The target is a DUF1059 domain-containing protein from Chloroflexota.

Target sequence: MVQMEHVLNGPNQYDGAVTYYPKFRRGDAMAKTYACRDVGADCDWKTSGATVDEVMATVGEHAAQVHPTIELTPELMATVRSVIKDE

Starting minibinder: SRSERMLRSYIRWLRRLVRQDPEDAAFYTLVYMRIIRLVAERAGGRADARRVLRELLALYRFVEENGLEEYFSEEELREFRAAIARYRRLA

The two are predicted to dock like this:
């Protein structure tokens, strides 16, 4: 939902585009990966997991421990979601 | 506490999101429950079990109040309930 512009465009169909906003529990045959550098942090940490929601939880825990001044906001979580890759 | 303030802010956002996209609200609720659990597990015996329990219960109450159970698998609901049960024992 939250992008750079927080544009609620009333998307007509988002579930038809497999890669845009997939049901996160489908198509997870490939590893999902995250790197802190992809959100602009000066941090070498990376993680991977079977599903997007698993990776996001691990990222949130990492931020809570290693980046204690960062607030876990919905906007941050949406940004994290947007940079998770299939590998 | 800081974690409780962050949770209140997160739930406030979830209340707005659930009106537009309840499946997505359920997704972000599950993610936050897992964050709470992982942080507490890493703290081990240092975790404030009563606070962790309150936070998990607040999220689970949000699920119940908004009828979001249908967006969770049975395994995910068991995971949520197991986290609550664990911190009830430790609290």
């Amino acid at each position: 939902m939250v992008q750079m512009e927080h544009v609620l465009n009333g998307p007509n169909q988002y579930d038809g585009a497999v890669t845009y906003y997939p049901k996160f529990r489908r198509g997870d045959a490939m590893a999902k990966t995250y790197a802190c550098r992809d959100v602009g942090a000066d941090c070498d940490w990376k993680t991977s997991g079977a599903t997007v929601d698993e990776v996001m939880a691990t990222v949130g825990e990492h931020a809570a421990q290693v980046h204690p001044t960062i607030e876990l906001t919905p906007e941050l979580m949406a940004t994290v979601r947007s940079v998770i890759k299939d590998e | 506490s800081r974690s409780e303030r962050m949770l209140r802010s997160y739930i406030r956002w979830l209340r707005r999101l659930v009106r537009q996209d309840p499946e997505d609200a359920a997704f972000y609720t599950l993610v936050y429950m897992r964050i709470i659990r992982l942080v507490a597990e890493r703290a081990g015996g240092r975790a404030d079990a009563r606070r962790v329990l309150r936070e998990l219960l607040a999220l689970y109450r949000f699920v119940e109040e908004n009828g979001l159970e249908e967006y969770f698998s049975e395994e995910e609901l068991r995971e949520f309930r197991a986290a609550i049960a664990r911190y009830r024992r430790l609290a």

Every structure and binding outcome here is computed, and none has been measured.

Problem: The starting design is the current lead. Is the predicted effect of the binder mutation Val31→Pro on affinity positive, negative, or null?

Solution: Strongly negative. Val31, in the binder's second helix, rests against the target's Asp53 and Met56. With proline there, no reliable complex emerges. Proline lacks a backbone amide hydrogen, so it probably disrupts the helix.

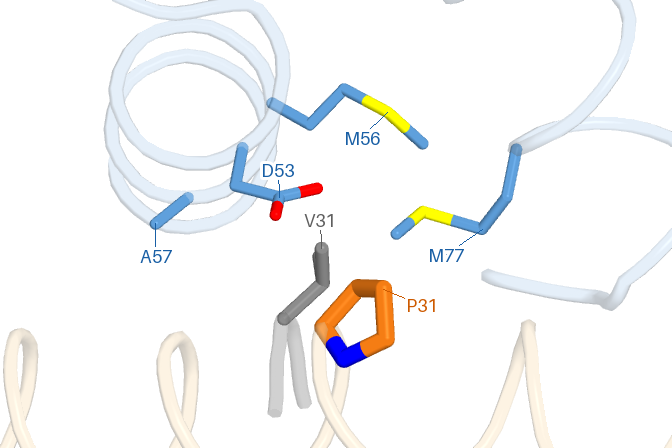
Val31→Pro near target Asp53, Met56, Ala57 and Met77, with the old side chain gray, the new one orange and target residues blue. Each close-up shows one of several predicted models, with close polar atoms joined by dashes; the text goes by what most predictions agree on, which may be fewer bonds.

Problem: Give me a call on Arg2→Ile: keep, cut, or indifferent?

Solution: Indifferent; predicted binding is flat, and the lead stands. Arg2, in the first helix, hydrogen-bonds to the backbone of target Pro68, whereas isoleucine only grazes target Leu72. The pose shifts and binder Arg5 gains a salt bridge to target Glu71, which may offset the loss.

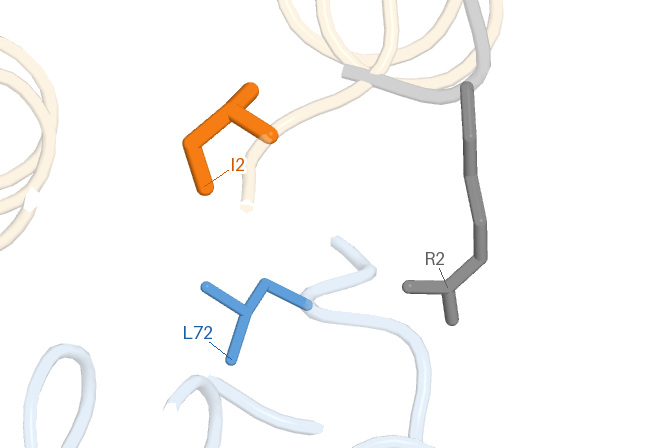
Arg2→Ile beside target Leu72, with the old binder laid onto the new pose.

Problem: Is this a worse binder than the current lead after Tyr10→Trp/Tyr28→Gln?

Solution: Yes, it is predicted to bind far worse. In the lead, Tyr10 of the first helix touches target Pro74, while Tyr28 of the second lies against target Met77 and Arg81 and hydrogen-bonds to that arginine. The variant has no dependable placement on the target. Added bulk at 10 or the lost ring at 28 could be responsible.

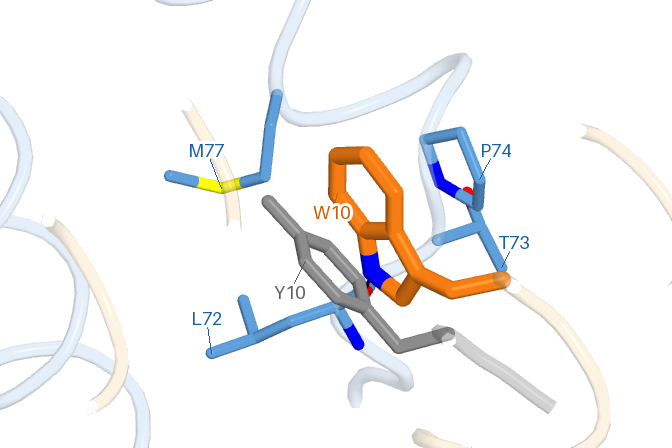
Tyr10→Trp with target Leu72, Thr73, Pro74 and Met77.

Problem: Is the expected effect of Phe27→Lys on affinity positive, negative, or null?

Solution: Negative, by a wide margin. Phe27, in the second helix, covers target Asp53, Met56 and Arg81, and with lysine the binder finds no convincing position. A flexible, charged chain is presumably a poor substitute for a ring beside methionine and arginine, even with an aspartate nearby.

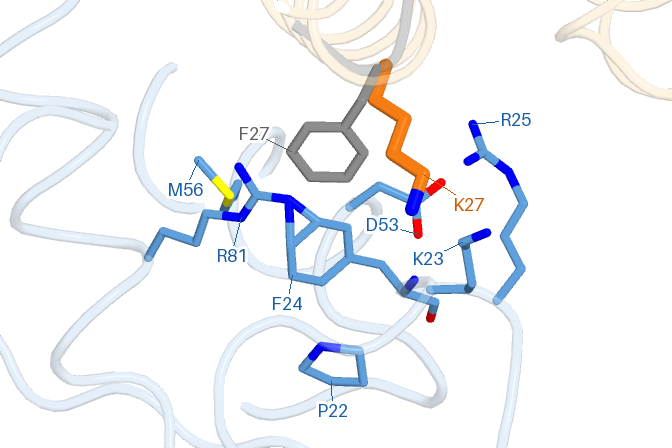
Phe27→Lys near target Asp53, Met56 and Arg81, with the variant laid onto the earlier design's pose.

Problem: What is your call on Tyr10→Phe: keep, cut, or indifferent?

Solution: Keep; predicted binding improves, and this becomes the current lead. Tyrosine touches target Pro74, and phenylalanine holds that contact while also reaching Met77. The only chemical difference is the hydroxyl, which suggests that this nonpolar patch prefers a ring with no polar group to bury.

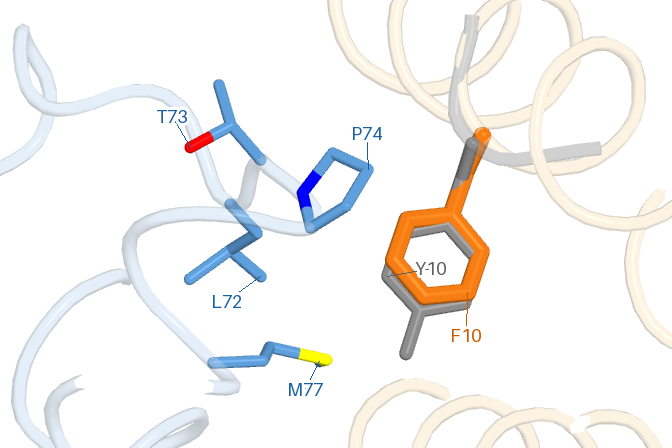
Tyr10→Phe among target Leu72, Thr73, Pro74 and Met77.

Problem: Does Glu76→Gln make a worse binder than the current lead?

Solution: No, it is predicted to bind better, and the mutation joins Phe10 in the lead. Glu76, in the binder's fourth helix, puts a negative charge close to target Asp53. Glutamine is similar in size but neutral, and merely brushes that aspartate. The gain most likely comes from relieving repulsion.

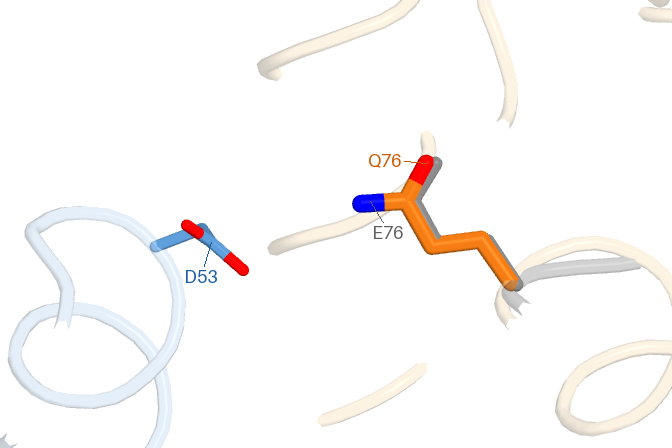
Glu76→Gln beside target Asp53.

Problem: Is the modelled effect of Ser9→Arg/Trp13→Gln on affinity positive, negative, or null?

Solution: Positive, and both first-helix mutations enter the lead. Ser9 has no stable contact with the target, but arginine forms a salt bridge with its Glu71. Trp13 leans on target Pro74, while glutamine meets both Thr73 and Pro74.

Elsewhere, binder Leu14 reaches target Pro74, and binder Tyr28 reaches Pro74 and Ala78. Binder Phe27 and Leu30 let go of target Val52 and Asp53, respectively. The charge pair and the smaller side chain at 13 are both plausible contributors, and the trial cannot separate them.

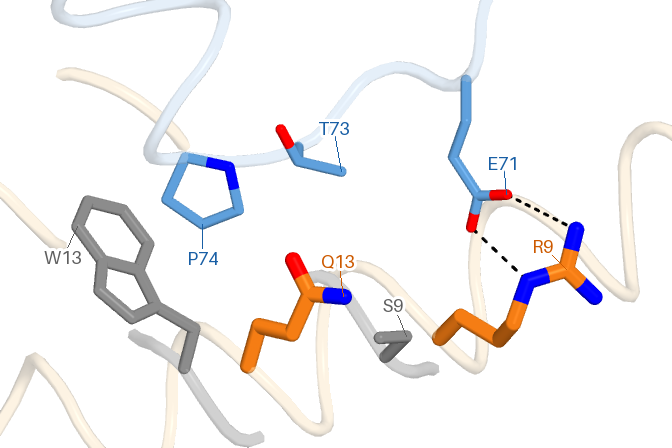
Ser9→Arg/Trp13→Gln with target Glu71, Thr73 and Pro74.

Problem: Make a call on Arg9→Phe/Ile35→Leu: keep, cut, or indifferent?

Solution: Cut; predicted binding worsens. Phe9 touches target Thr73 but cannot form arginine's salt bridge to Glu71. In the second helix, Ile35 fits against target Ala57, Gly60 and Leu72, whereas leucine meets Gly60 and Glu61. Binder Met6, Gln13 and Arg34 also lose contacts, although Tyr28 and Leu30 gain some. Either the lost charge pair or the altered fit at 35 could explain the decline.

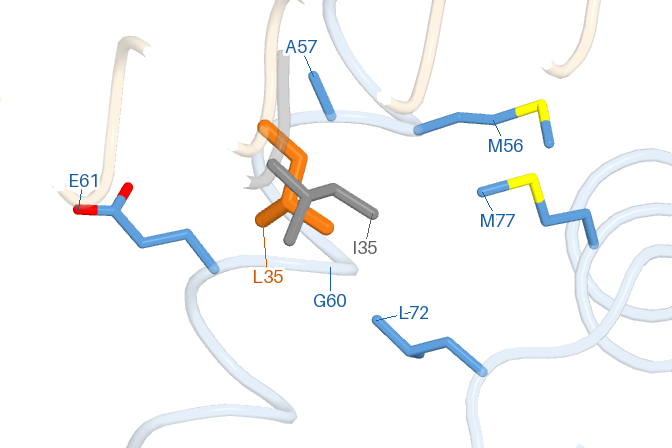
Ile35→Leu with target Met56, Ala57, Gly60, Glu61, Leu72 and Met77.

Problem: After Ile35→Ser, is the binder worse than the current lead?

Solution: Yes, it is expected to bind worse. Serine hydrogen-bonds to the backbone of target Ala57 and still touches Gly60, but it no longer reaches Leu72. Binder Tyr32 loses hold of that leucine too. The new hydrogen bond apparently cannot repay the missing nonpolar bulk.

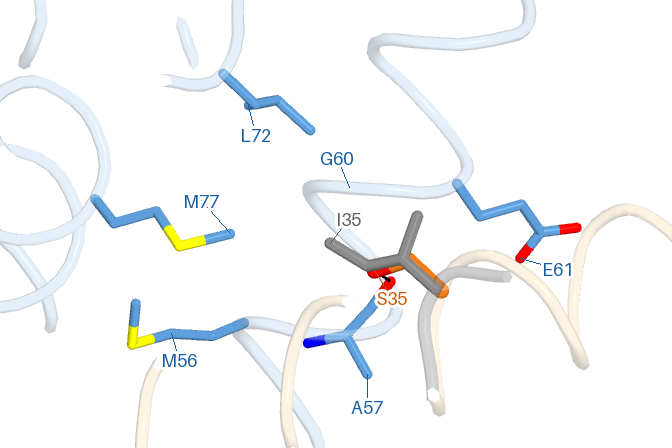
Ile35→Ser with target Met56, Ala57, Gly60, Glu61, Leu72 and Met77.

Problem: Is the predicted effect of Phe10→Met/Leu14→Ala on affinity positive, negative, or null?

Solution: Sharply negative. In the lead, Phe10 spans target Thr73, Pro74 and Met77, and Leu14 also presses on Pro74. Methionine only skims the proline, and alanine makes no lasting contact. Binder Tyr28 comes away from target Pro74 and Met77 as well.

New contacts, including a salt bridge from binder Arg9 to target Glu75, do not compensate. Together the mutations seem to strip away much of the cover around the target's proline, though their separate shares are unknown.

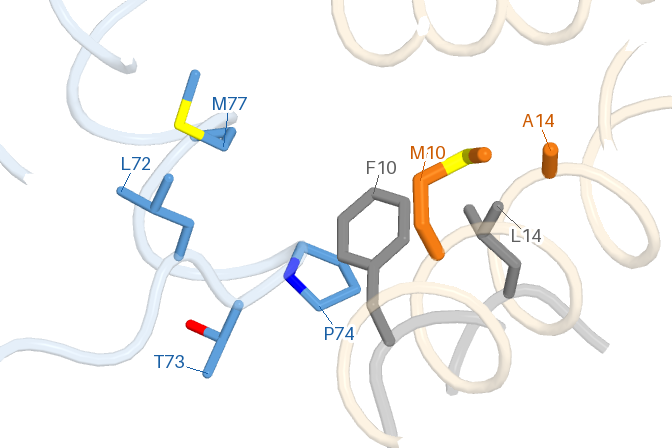
Phe10→Met/Leu14→Ala with target Leu72, Thr73, Pro74 and Met77.

Problem: Give me a call on Ile35→Phe: keep, cut, or indifferent?

Solution: Cut; modelled binding worsens. The ring retains target Gly60 and Leu72 and adds Glu61 and Ala64, yet both it and binder Arg34 lose target Ala57. Since smaller serine and larger phenylalanine both fall short, this site probably rewards isoleucine's particular shape more than sheer reach.

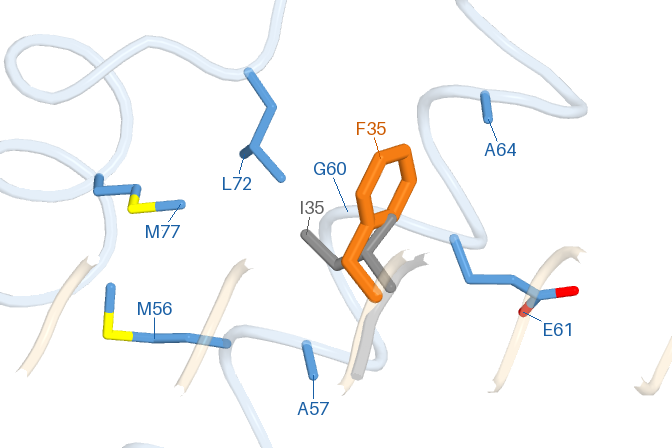
Ile35→Phe with target Ala57, Gly60, Glu61, Ala64, Leu72 and neighbouring residues.

Problem: Does Arg2→Val leave the binder worse than the current lead?

Solution: No, it is predicted to bind about the same, so Arg2 stays. Valine gives up the hydrogen bond to the backbone of target Pro68 and finds no regular partner. Together with the isoleucine result, this suggests that the bond contributes little.

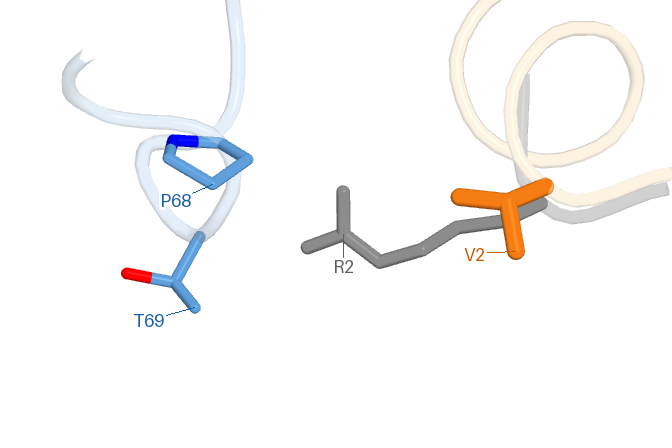
Arg2→Val near target Pro68 and Thr69.

Problem: Is the computed effect of Met6→Gln on affinity positive, negative, or null?

Solution: Null, and the lead is unchanged. Met6, in the first helix, lies along Glu71 and Leu72 in a target loop. Glutamine keeps only the Leu72 contact, which suggests that a polar side chain of similar length is enough here.

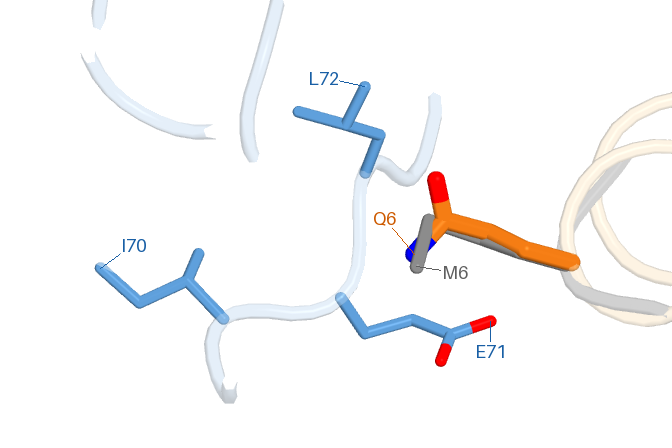
Met6→Gln beside target Ile70, Glu71 and Leu72.

Problem: What is your call on Leu38→Met: keep, cut, or indifferent?

Solution: Indifferent; expected binding is flat, and Leu38 remains. From the second helix, leucine touches target Ala57 and Glu61. Methionine preserves those contacts and adds Thr58, with no evident benefit. Either nonpolar chain seems to cover this stretch adequately.

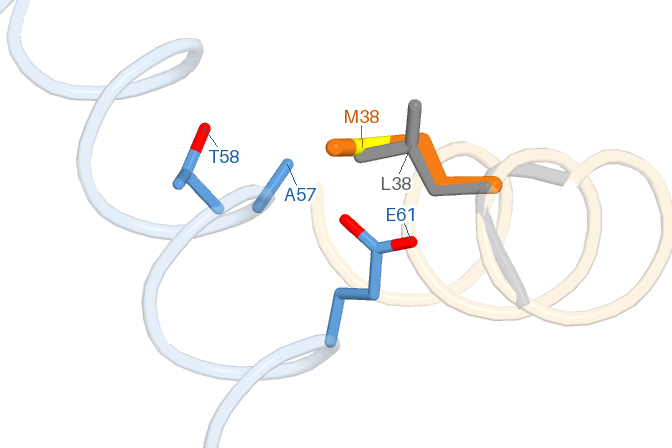
Leu38→Met with target Ala57, Thr58 and Glu61.

Problem: Is this a worse binder than the current lead after Phe10→Trp/Phe27→Met?

Solution: Yes, it is predicted to bind much worse. Trp10 keeps phenylalanine's target partners, Thr73, Pro74 and Met77, and adds Leu72. Met27 keeps target Asp53, gains Val52 and Arg81, but loses Met56. Meanwhile, binder Gln13, Tyr28 and Tyr32 part from target Thr73, Pro74 and Leu72, respectively, though Tyr28 picks up Met56. The larger ring may crowd its neighbours, or the loss of the ring at 27 may be what matters.

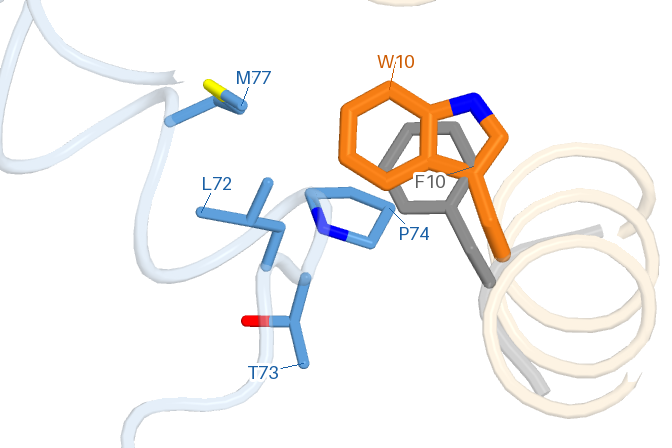
Phe10→Trp with target Leu72, Thr73, Pro74 and Met77.

Problem: Is the predicted effect of Arg2→Leu/Phe10→Trp on affinity positive, negative, or null?

Solution: Negative, so neither is adopted. Leu2 drops the hydrogen bond to target Pro68 and replaces it with nothing stable. Trp10 leaves target Thr73, Pro74 and Met77 to lie against Leu72 and hydrogen-bond to its backbone. Binder Tyr32 also bonds to that backbone but loses target Met77, and binder Leu14 loses Pro74. Other replacements at position 2 are neutral, so tryptophan is the likelier cause, although it is never tested alone.

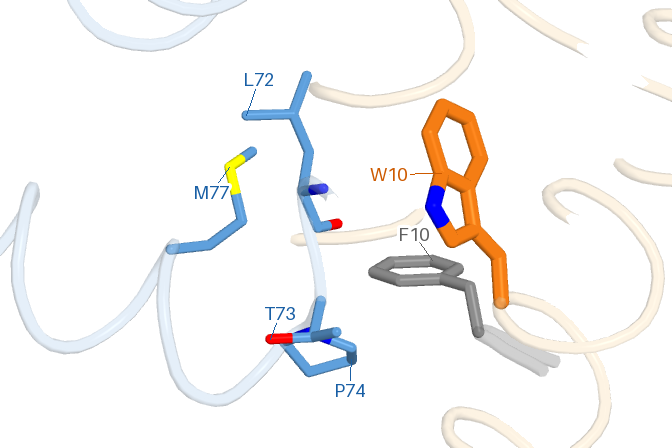
Phe10→Trp near target Leu72, Thr73, Pro74 and Met77.

The best design overall carries Ser9→Arg/Tyr10→Phe/Trp13→Gln/Glu76→Gln. It is predicted to bind far better than the starting design, with a confidently modelled interface.

Final sequence: SRSERMLRRFIRQLRRLVRQDPEDAAFYTLVYMRIIRLVAERAGGRADARRVLRELLALYRFVEENGLEEYFSEEQLREFRAAIARYRRLA

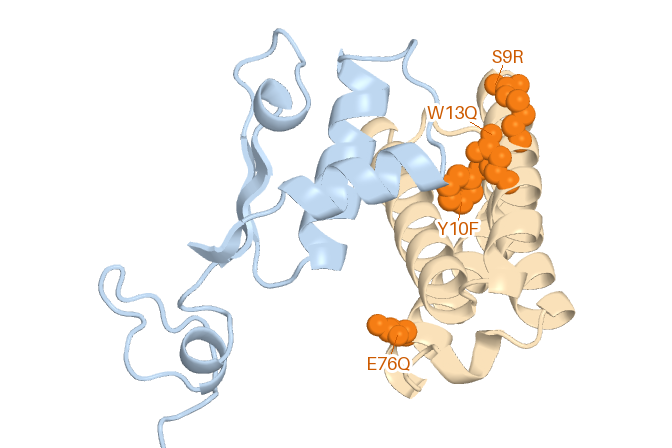
The whole final complex, with the target pale blue, the binder pale orange and the side chains that differ from the start shown as orange spheres.

So what does this target want from a binder? The predictions favor close, largely nonpolar cover around its Leu72, Pro74 and Met77, supplied by binder Phe10, Leu14, Tyr28 and Tyr32, with Gln13 alongside. At position 10, phenylalanine does best among the residues tried. Against the target helix running from Asp53 to Gly60, they favor the aromatic Phe27, a helix-compatible residue such as Val31, and the branched Ile35.

Around these contacts, the favored design meets the target's acids with positive or neutral side chains. Binder Arg9 pairs with target Glu71, Arg34 with Asp53 and Arg42 with Glu61, though none of these bridges is tested alone. Neutral Gln76 is preferred to an acid near target Asp53. Binder positions 2, 6 and 38 tolerate the single substitutions tried.

The predictions argue against proline at 31, lysine at 27, serine or phenylalanine at 35, and trimming 10 and 14 together. Tryptophan at 10 is also suspect, since every variant containing it is predicted to bind worse, although each carries a second mutation.